Side-chain swaps in a nanobody against an actinomycete cysteine hydrolase

A valine, flanked by a glutamate and a leucine in a helical stretch, marks the surface examined here on a cysteine hydrolase from Actinomycetota. The target sequence may represent one domain of the enzyme. The binder was a nanobody of 119 residues. All structures and binding outcomes below came from computation, with no experimental measurement behind them.

Target sequence: MSGWTMAGRPALLIVHMQNSVIKTPSPLEVLGHGRAAHEEGVIDAIVRLVAAFRDKDLPVLYSVTYTAPDVRWPAYGGFWQTSRQITVNRMGTWDVEVIEELKPDPEEPIFCNWPFNPFEGTGLHEHMQEDGVDTVVLTGVATGMSVGTAAWALAERFYNLIIPSNAITDADSEVHRVVLGQVLPAIALITTTEDVIKHL

Starting nanobody: QVQLVESGGGLVQAGGSLRLSCAASGIDLRGSNTGWYRQAPGKERELVAGIIGSDSTKYYADSVKGRFTISRDNAKNTVYLQMNSLKPEDTAVYYCAALRRVGSLYLYWGQGTQVTVSS

The two are predicted to dock like this:
């Protein structure tokens, strides 16, 4: 993807790279997203992005999911059935902490959302507007769930969107391939972590 | 038509052993991540152990590591949990769960089997 230029001020957004999802063992390991992230080098790719953004004094932003108190569970869908039966991600627990490899600096904000959309019930949009963010480099898990939701939410707010393909994944490789290859290019520049760093 | 049937629970003295079985039908456990969870009275359901469908990688909660072993018999489409050196704090209902790849976020659950460890 040579021949493009960074459009305005970029921020790095790291979606749901939290212990309950990524670590082995973890409560949500059976879903497989953490395993995919380890095997495909996604964690290392995000570590490189964090280092590069910090080196340029550019914003690094985190999203974690937590289970809201008093959840009124929808009746249909496997995600809701599963979430009701595995009560995880309580605020203030190990579950919702960002993995140590990606540990936020004290000044780097963490936006706590429920269940998918980093903007839902958070100050993420207001924060990015106040910081003059024009472009978001979107990373994390899972391509068909929170990352995909975040991508569309960013598009709804007219952000320039960049997705380093080696910095997102999904446990379902078919979902990952289709969403990344056929859906997200409609609203984002699809590139690599290396290419992003080169254009910072 | 997915069915998971746990068996092998019971009453055992501390230090004893039990082997739990989870027999599956309507789902091929070679293609499904499978796990054992447990729920003690008044507590949340917590992960105990799991096995990845694609390559049989195993994972364990810290509280059971070294004492419990998960395994899968592909010919019998069955997952086992060998529980050794049992402690009273292992007392719980143990549930088998399997992730169906189609509709990837749906866990199928068994009915549970009671394990009671007396001191």
């Amino acid at each position: 993807m040579s021949g493009w230029t960074m459009a305005g001020r970029p921020a790095l957004l790291i979606v749901h790279m939290q212990n309950s999802v990524i670590k082995t063992p973890s409560p949500l390991e059976v879903l497989g997203h953490g395993r995919a992230a380890h095997e495909e080098g996604v964690i290392d790719a995000i570590v490189r992005l964090v280092a590069a953004f910090r080196d340029k004094d550019l914003p690094v932003l985190y999203s974690v999911t937590y289970t809201a108190p008093d959840v009124r569970w929808p009746a249909y869908g496997g995600f809701w059935q599963t979430s009701r039966q595995i009560t995880v991600n309580r605020m203030g627990t190990w579950d919702v902490e960002v993995i140590e490899e990606l540990k936020p600096d004290p000044e780097e904000p963490i936006f706590c959302n429920w269940p998918f959309n980093p903007f839902e019930g958070t100050g993420l949009h207001e924060h990015m507007q106040e910081d003059g963010v024009d472009t978001v480099v979107l990373t994390g898990v899972a391509t068909g769930m929170s990352v995909g939701t975040a991508a569309w939410a960013l598009a709804e707010r007219f952000y320039n969107l960049i997705i380093p393909s080696n910095a997102i994944t999904d446990a379902d490789s078919e979902v990952h391939r289709v969403v990344l290859g056929q859906v997200l290019p409609a609203i984002a520049l699809i590139t690599t972590t290396e290419d992003v760093i080169k254009h910072l | 038509q997915v069915q998971l049937v746990e068996s092998g629970g019971g009453l055992v003295q501390a230090g004893g052993s039990l082997r739990l079985s989870c027999a599956a039908s309507g789902i091929d456990l070679r293609g499904s991540n499978t796990g054992w969870y447990r729920q003690a009275p008044g507590k949340e359901r917590e992960l105990v152990a799991g096995i990845i469908g694609s390559d049989s990688t195993k994972y364990y909660a810290d509280s059971v590591k070294g004492r419990f072993t998960i395994s899968r018999d592909n010919a019998k489409n069955t997952v086992y949990l060998q529980m050794n050196s049992l402690k009273p704090e292992d007392t719980a209902v143990y549930y088998c769960a399997a992730l169906r790849r189609v509709g990837s976020l749906y866990l199928y659950w068994g009915q549970g089997t009671q394990v009671t460890v007396s001191s």

Residues are numbered sequentially along each chain, without an antibody numbering scheme. A script chose the swaps, always in the nanobody, and each round was compared with the current lead, the best design up to that point. The starting design, which could not be placed reliably on the target, was the initial lead.

Round 1 made Arg101→Asn + Leu105→Phe in CDR3, where neither residue had a known partner. The predicted effect was neutral. Removing a positive charge and adding an aromatic ring left the placement uncertain, and the starting design stayed.

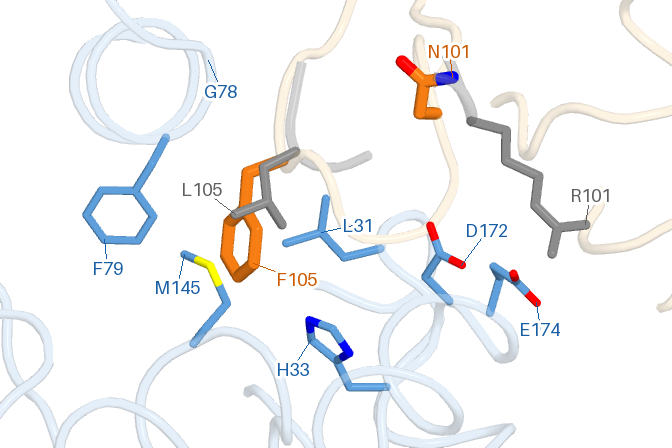
Leu105→Phe + Arg101→Asn with target Leu31, Phe79 and Asp172; close-ups show old side chains in gray, new ones in orange and target residues in blue. Dashes in these pictures mark polar contacts in a single prediction; the discussion ignores those that don't recur across predictions.

Round 2 combined Thr57→Ser in CDR2 with Leu105→Gly in CDR3, again at positions without established contacts. The pair was expected to reduce affinity. Both swaps removed nonpolar surface, but with no dependable model of the complex, neither could be singled out.

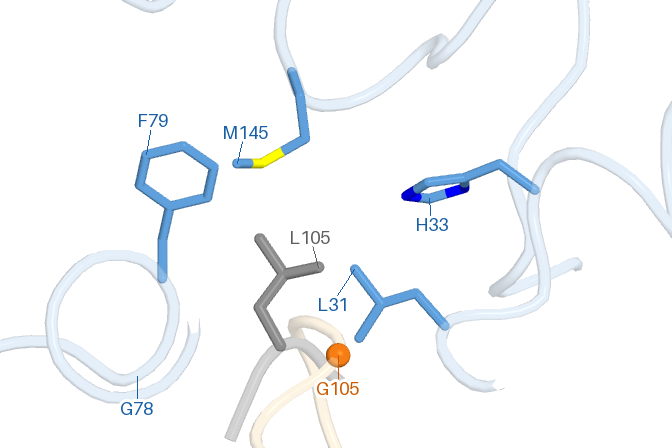
Leu105→Gly beside target Leu31, Phe79 and Met145.

Round 3 tried Tyr59→Ser in CDR2 + Leu107→Tyr in CDR3, whose original partners were likewise unknown. The predicted effect was negative. The nanobody still had no settled position, leaving no contacts to explain the decline.

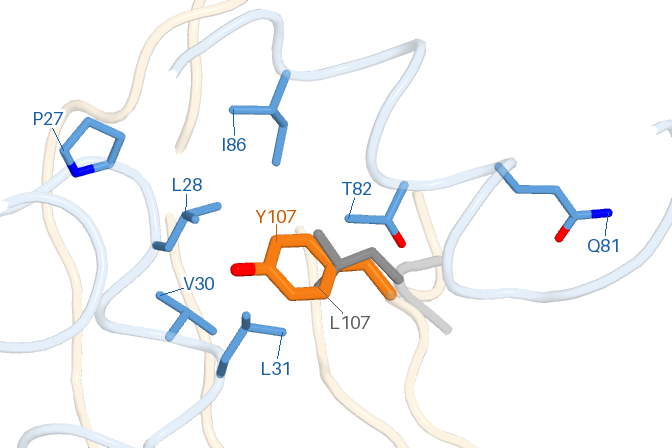
Leu107→Tyr near target Val30, Leu31 and Thr82.

Round 4 introduced Val102→Pro at a CDR3 position with no assignable contacts. Predicted affinity was essentially unchanged. Proline restricts the backbone, but the binding mode remained unresolved, and the swap was not kept.

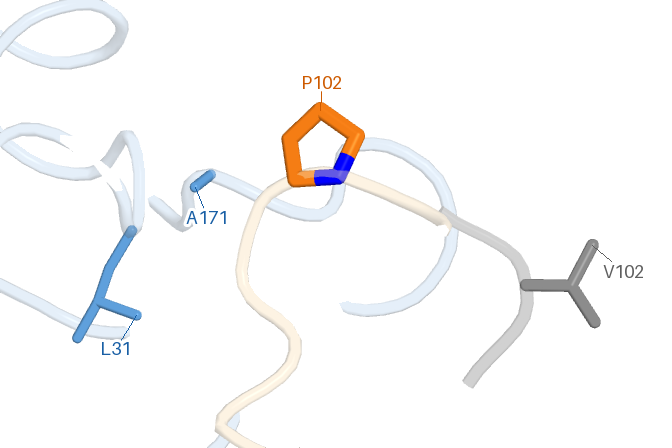
Val102→Pro near target Leu31 and Ala171, with the old binder overlaid on the new pose.

Round 5 made Asp55→Gly in CDR2, removing a carboxylate that had no identified partner. This was expected to reduce affinity. Lost charge or added flexibility might have mattered, though the uncertain placement could not distinguish them.

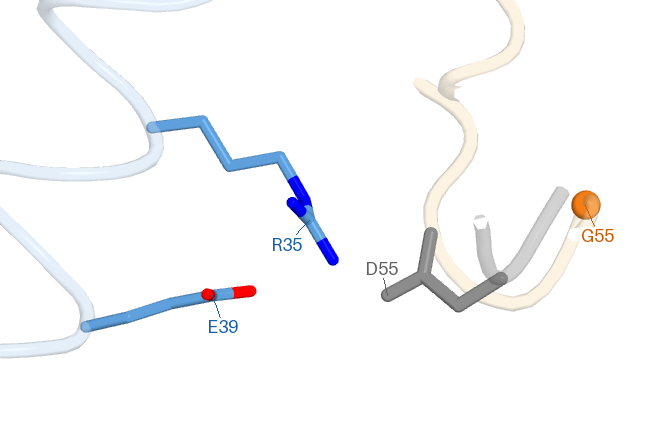
Asp55→Gly near target Arg35 and Glu39.

Round 6 made Gly35→Val in CDR1, where the glycine had no known contact. The predicted effect was strongly positive, and this design became the current lead. The complex now had a credible arrangement, with the nanobody's Val35 resting against target Val30. The branched side chain probably filled a space that glycine left empty, giving the target's valine a hydrophobic seat. It may also have steadied the nanobody's own strand.

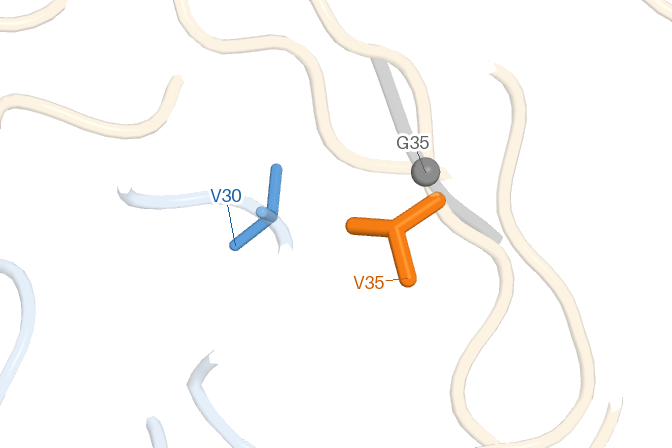
Gly35→Val opposite target Val30.

Round 7 tested Gly103→Thr in CDR3, where the glycine only grazed target Asp172. The predicted effect was negative. Threonine lay against target Asp172 and Val175, so the added contact did not account for the result. The loop may have needed a backbone shape that glycine adopts more easily than a branched residue.

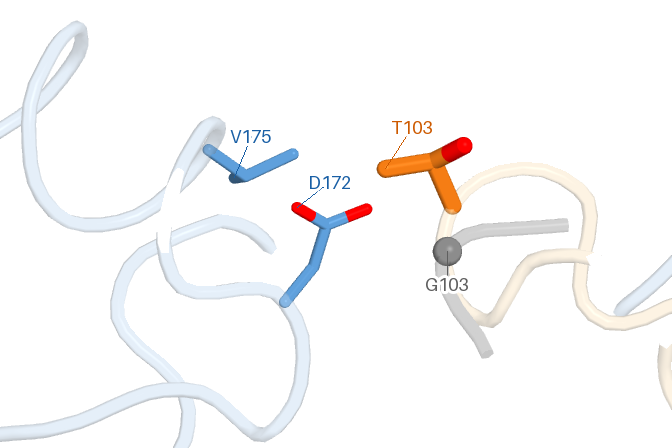
Gly103→Thr beside target Asp172 and Val175.

Round 8 made Asp55→Glu. The CDR2 aspartate formed a salt bridge with target Arg35 while sitting near the like charge of target Glu39. The swap was expected to reduce affinity. Glutamate lost the bridge but remained close to Glu39, apparently paying for repulsion without the compensating attraction. Other contacts shifted too, including loss of the hydrogen bond from the nanobody's Tyr59 to the target's Val30 backbone.

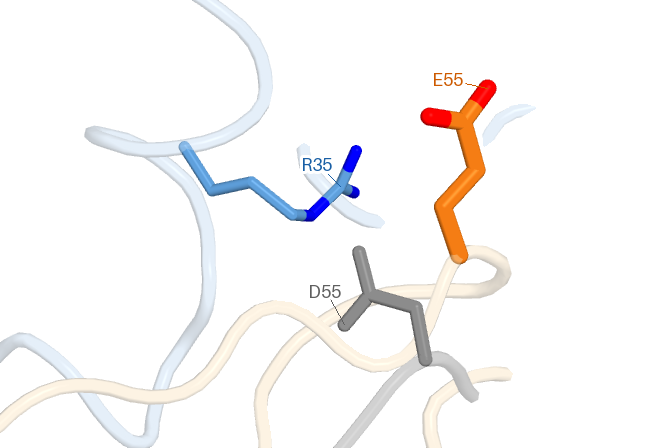
Asp55→Glu beside target Arg35.

Round 9 applied Asn33→Tyr to a CDR1 residue that hydrogen-bonded to the backbone of target Val30. A large reduction in affinity was predicted. The nanobody could no longer be positioned with confidence. Asparagine's short amide suits a close approach to a backbone, and the much longer tyrosine probably both broke that bond and crowded the site.

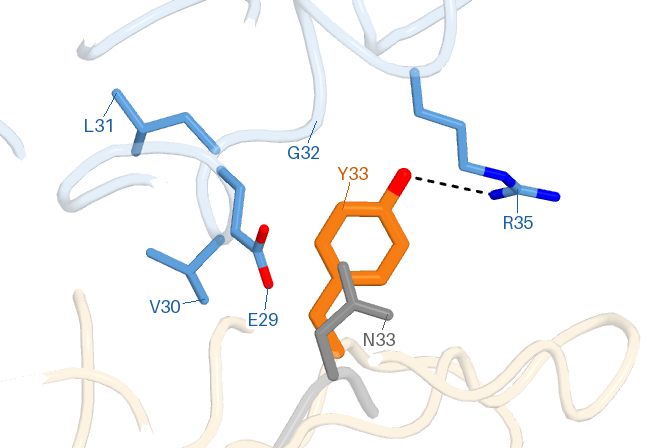
Asn33→Tyr near target Glu29, Val30 and Leu31.

Round 10 made Leu99→Phe in CDR3, where leucine nestled against target Val30 and Leu31. The predicted effect was strongly negative, and the defined binding mode disappeared. Since both side chains are hydrophobic, shape was the likely problem: a broad, rigid ring may not have fitted the space leucine occupied.

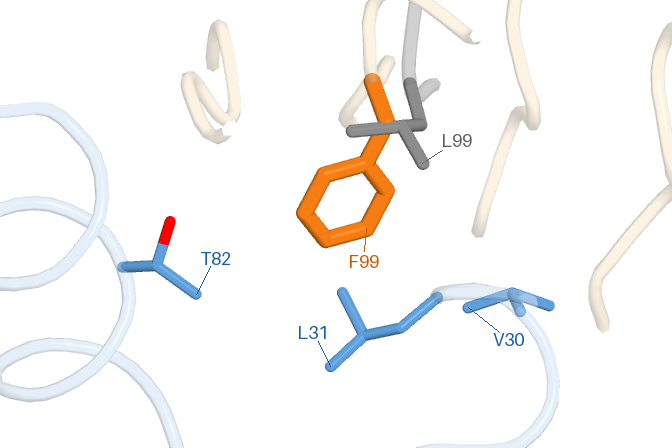
Leu99→Phe facing target Val30, Leu31 and Thr82.

Round 11 tried Tyr106→Asn in CDR3. The tyrosine lay across target Gly78 and Gln81. This swap was expected to reduce affinity sharply. No reliable complex remained. A helix glycine leaves a flat patch that an aromatic ring can cover, and a small polar amide probably could not do the same.

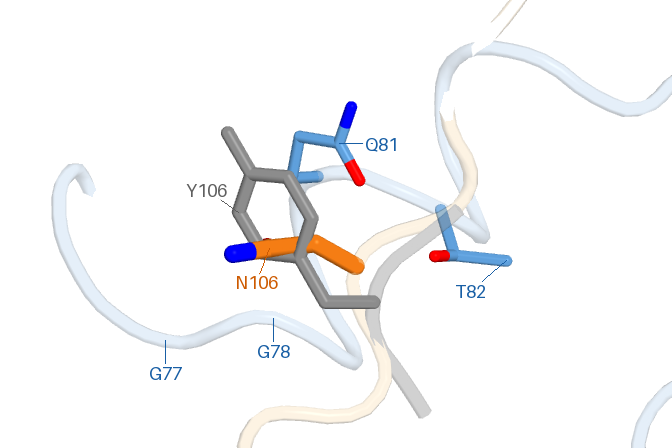
Tyr106→Asn near target Gly78 and Gln81.

Round 12 paired Ile52→Tyr in CDR2 with Ser104→Thr in CDR3. The isoleucine just reached target Arg35, and the serine brushed target Gly78 and Phe79. Together the swaps were expected to enhance affinity greatly, and both entered the current lead. Tyr52 hydrogen-bonded to the side chain and backbone of target Glu29 and leaned on Glu29 and Arg35, while the nanobody's Thr57 gained a hydrogen bond to Arg35. Thr104 remained as peripheral as the serine. A ring with a hydroxyl suits long, charged side chains, offering surface for their stems and a polar partner for their tips, but neither swap was tested alone, so the credit stayed with the pair.

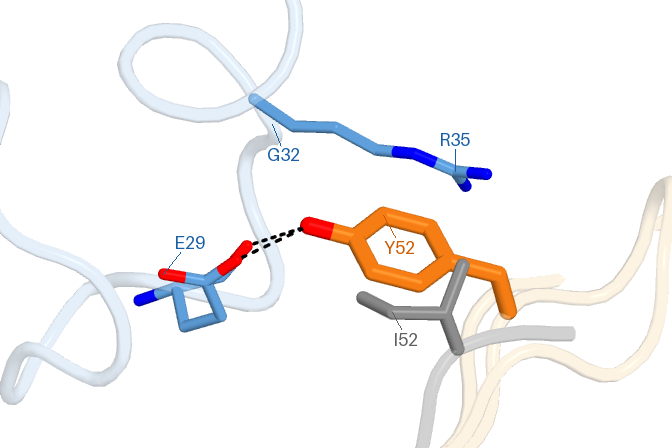
Ile52→Tyr among target Glu29, Gly32 and Arg35.

Round 13 made Tyr106→Thr, with the tyrosine still covering target Gly78 and Gln81. The predicted effect was negative. Threonine made only glancing contact with target Gly78 and Thr82. Despite some new packing elsewhere, framework residues Tyr37, Glu44 and Arg45 lost contacts with target Ile86, Thr87 and Gln85, respectively. As with asparagine, the smaller side chain seemed unable to replace the ring.

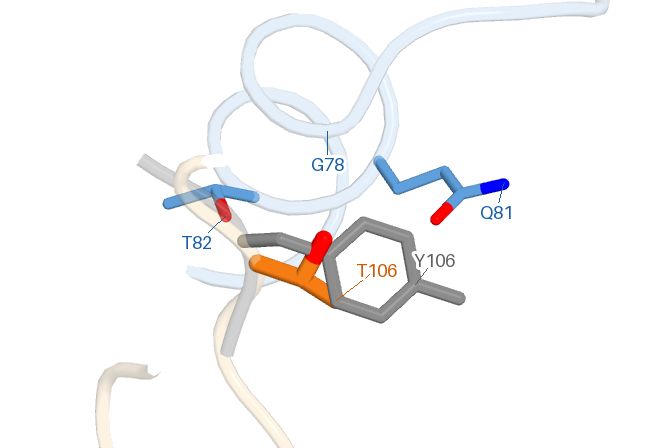
Tyr106→Thr near target Gly78, Gln81 and Thr82.

Round 14 returned to Val102→Pro, now with the valine resting on target Ala171 and Asp172. The predicted effect was positive, and proline joined the current lead. It kept the same partners, but neighbouring Gly103 exchanged its backbone hydrogen bond to target Asp172 for bonds to target His33 and the Leu31 backbone. Tyr52 lost its bond to the target's Glu29 backbone. Proline probably held CDR3 in a shape suited to this surface. Its neutral result in round 4 suggested that the benefit depended on the rest of the interface being in place.

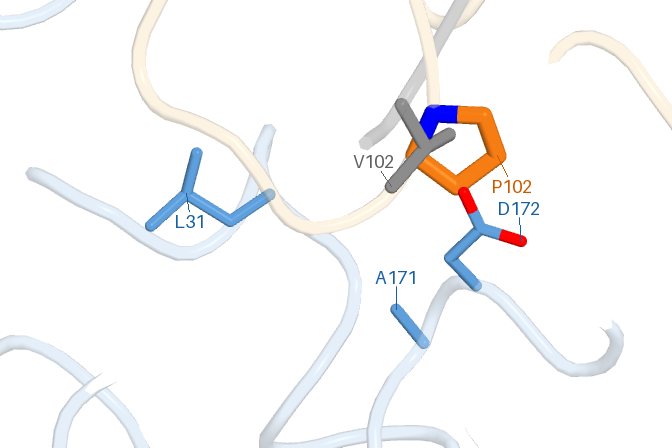
Val102→Pro beside target Leu31, Ala171 and Asp172.

Round 15 combined Tyr59→Gly + Leu105→Val. Tyr59 in CDR2 lay on target Glu29 and hydrogen-bonded to the Val30 backbone. Leu105 in CDR3 sat among target Leu28, Leu31, Phe79 and Thr82, its backbone bonded to that of Phe79. The pair was expected to reduce affinity substantially. Gly59 held no lasting contact. Val105 touched target Gly78 and Phe79 and made a backbone hydrogen bond to Thr82, but no longer reached either leucine. Shortening either side chain could have been costly, and their shares could not be separated.

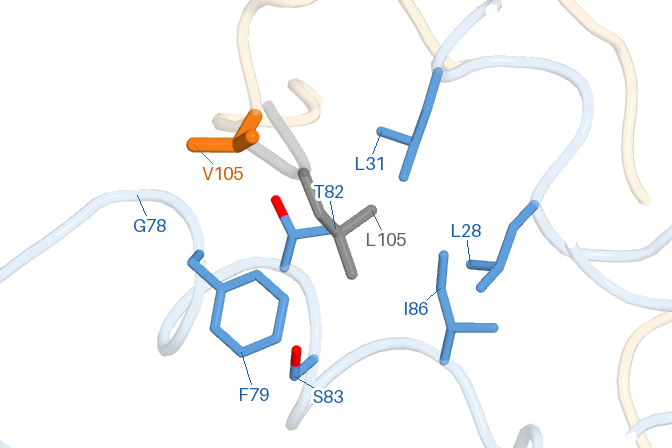
Leu105→Val near target Leu28, Leu31, Phe79 and Thr82.

Round 16 made Tyr59→Phe + Pro102→Trp. The tyrosine engaged target Glu29 and Val30, and the proline touched target Ala171 and Asp172. The predicted effect was strongly negative. Phe59 rested on target Pro25 and Glu29 but lacked the hydroxyl for bonding to Val30. Trp102 found no stable partner, and the nanobody's Gly103 lost its backbone bond to target Leu31. The missing hydroxyl, an altered loop, or both may have been responsible.

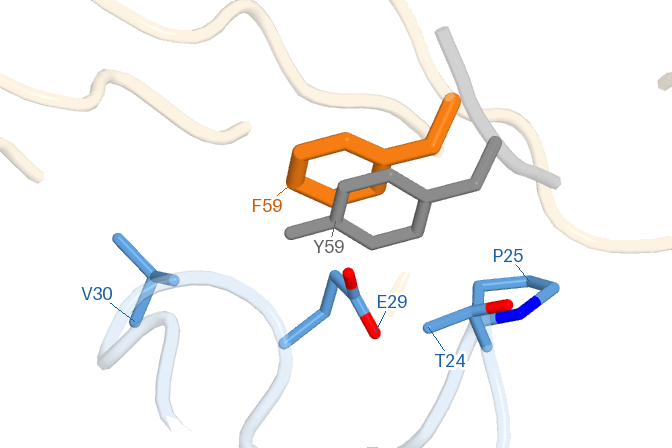
Tyr59→Phe near target Pro25, Glu29 and Val30.

Round 17 tested Tyr59→Met alone, replacing the ring on target Glu29 and the hydroxyl bonded to the Val30 backbone. Affinity was expected to fall steeply. Methionine still touched Glu29 but made no hydrogen bond, and framework Glu44 and Leu47 lost their packing against target Arg90 and Ser26. This isolated the importance of position 59 and suggested that nonpolar contact with Glu29 was insufficient.

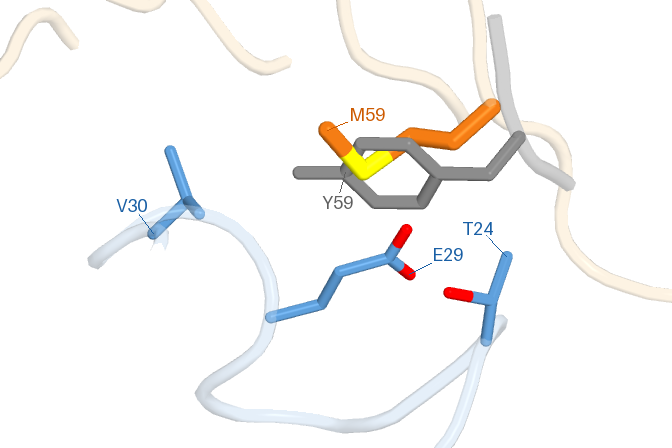
Tyr59→Met near target Thr24, Glu29 and Val30.

Round 18 made Tyr59→Asp + Tyr106→Trp. Tyr59 had its contacts with target Glu29 and Val30, while Tyr106 covered target Gly78. Again the predicted effect was strongly negative. Asp59 touched target Pro25 and Glu29, placing like charges together and losing the Val30 bond, and the nanobody's Asp55 lost its salt bridge to target Arg35. Trp106 spread over target Gly77, Gly78 and Gln81. Charge repulsion was a plausible contributor, but the tryptophan's own effect remained unknown.

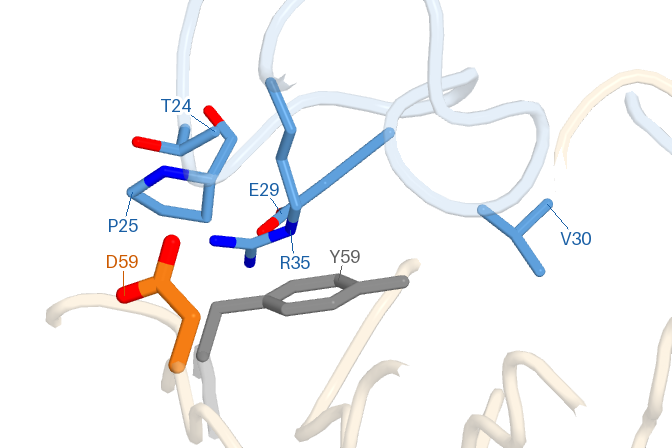
Tyr59→Asp near target Pro25, Glu29, Val30 and Arg35.

The best design overall was the lead from round 14, carrying Gly35→Val + Ile52→Tyr + Val102→Pro + Ser104→Thr. It had a confidently modelled interface and was expected to bind far more strongly than the start.

Best nanobody: QVQLVESGGGLVQAGGSLRLSCAASGIDLRGSNTVWYRQAPGKERELVAGIYGSDSTKYYADSVKGRFTISRDNAKNTVYLQMNSLKPEDTAVYYCAALRRPGTLYLYWGQGTQVTVSS

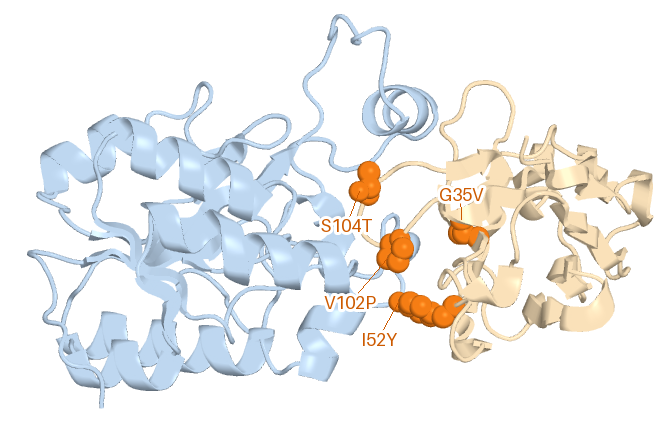
The whole final complex, with the target in pale blue, the binder in pale orange and side chains that differ from the start as orange spheres.

The predictions favored a close aliphatic fit around target Val30 and Leu31, supplied by the nanobody's Val35, Leu99, Leu105 and Leu107. They also favored hydrogen bonds to the Val30 backbone from a compact Asn33 and from Tyr59. On the charged flank, the preferred design presented Tyr52 to target Glu29 and Arg35, with the short carboxylate of Asp55 and the hydroxyl of Thr57 also meeting Arg35.

In CDR3, the models favored Pro102 followed by Gly103, whose backbone met target Leu31 and His33, and the ring of Tyr106 over target Gly78. The nanobody's Arg101 paired with target Asp172. Framework Tyr37, Glu44, Arg45, Leu47 and Trp109 extended the interface across target residues 25 to 27, 85 to 87 and Arg90, although those positions were never varied.

The predictions argued against bulky rings at nanobody positions 33 and 99, threonine at 103, small polar residues at 106, and glycine or glutamate at 55. Every design that replaced Tyr59 also fared worse. Above all, they favored keeping both the snug hydrophobic seat for target Val30 and the polar partners for its backbone.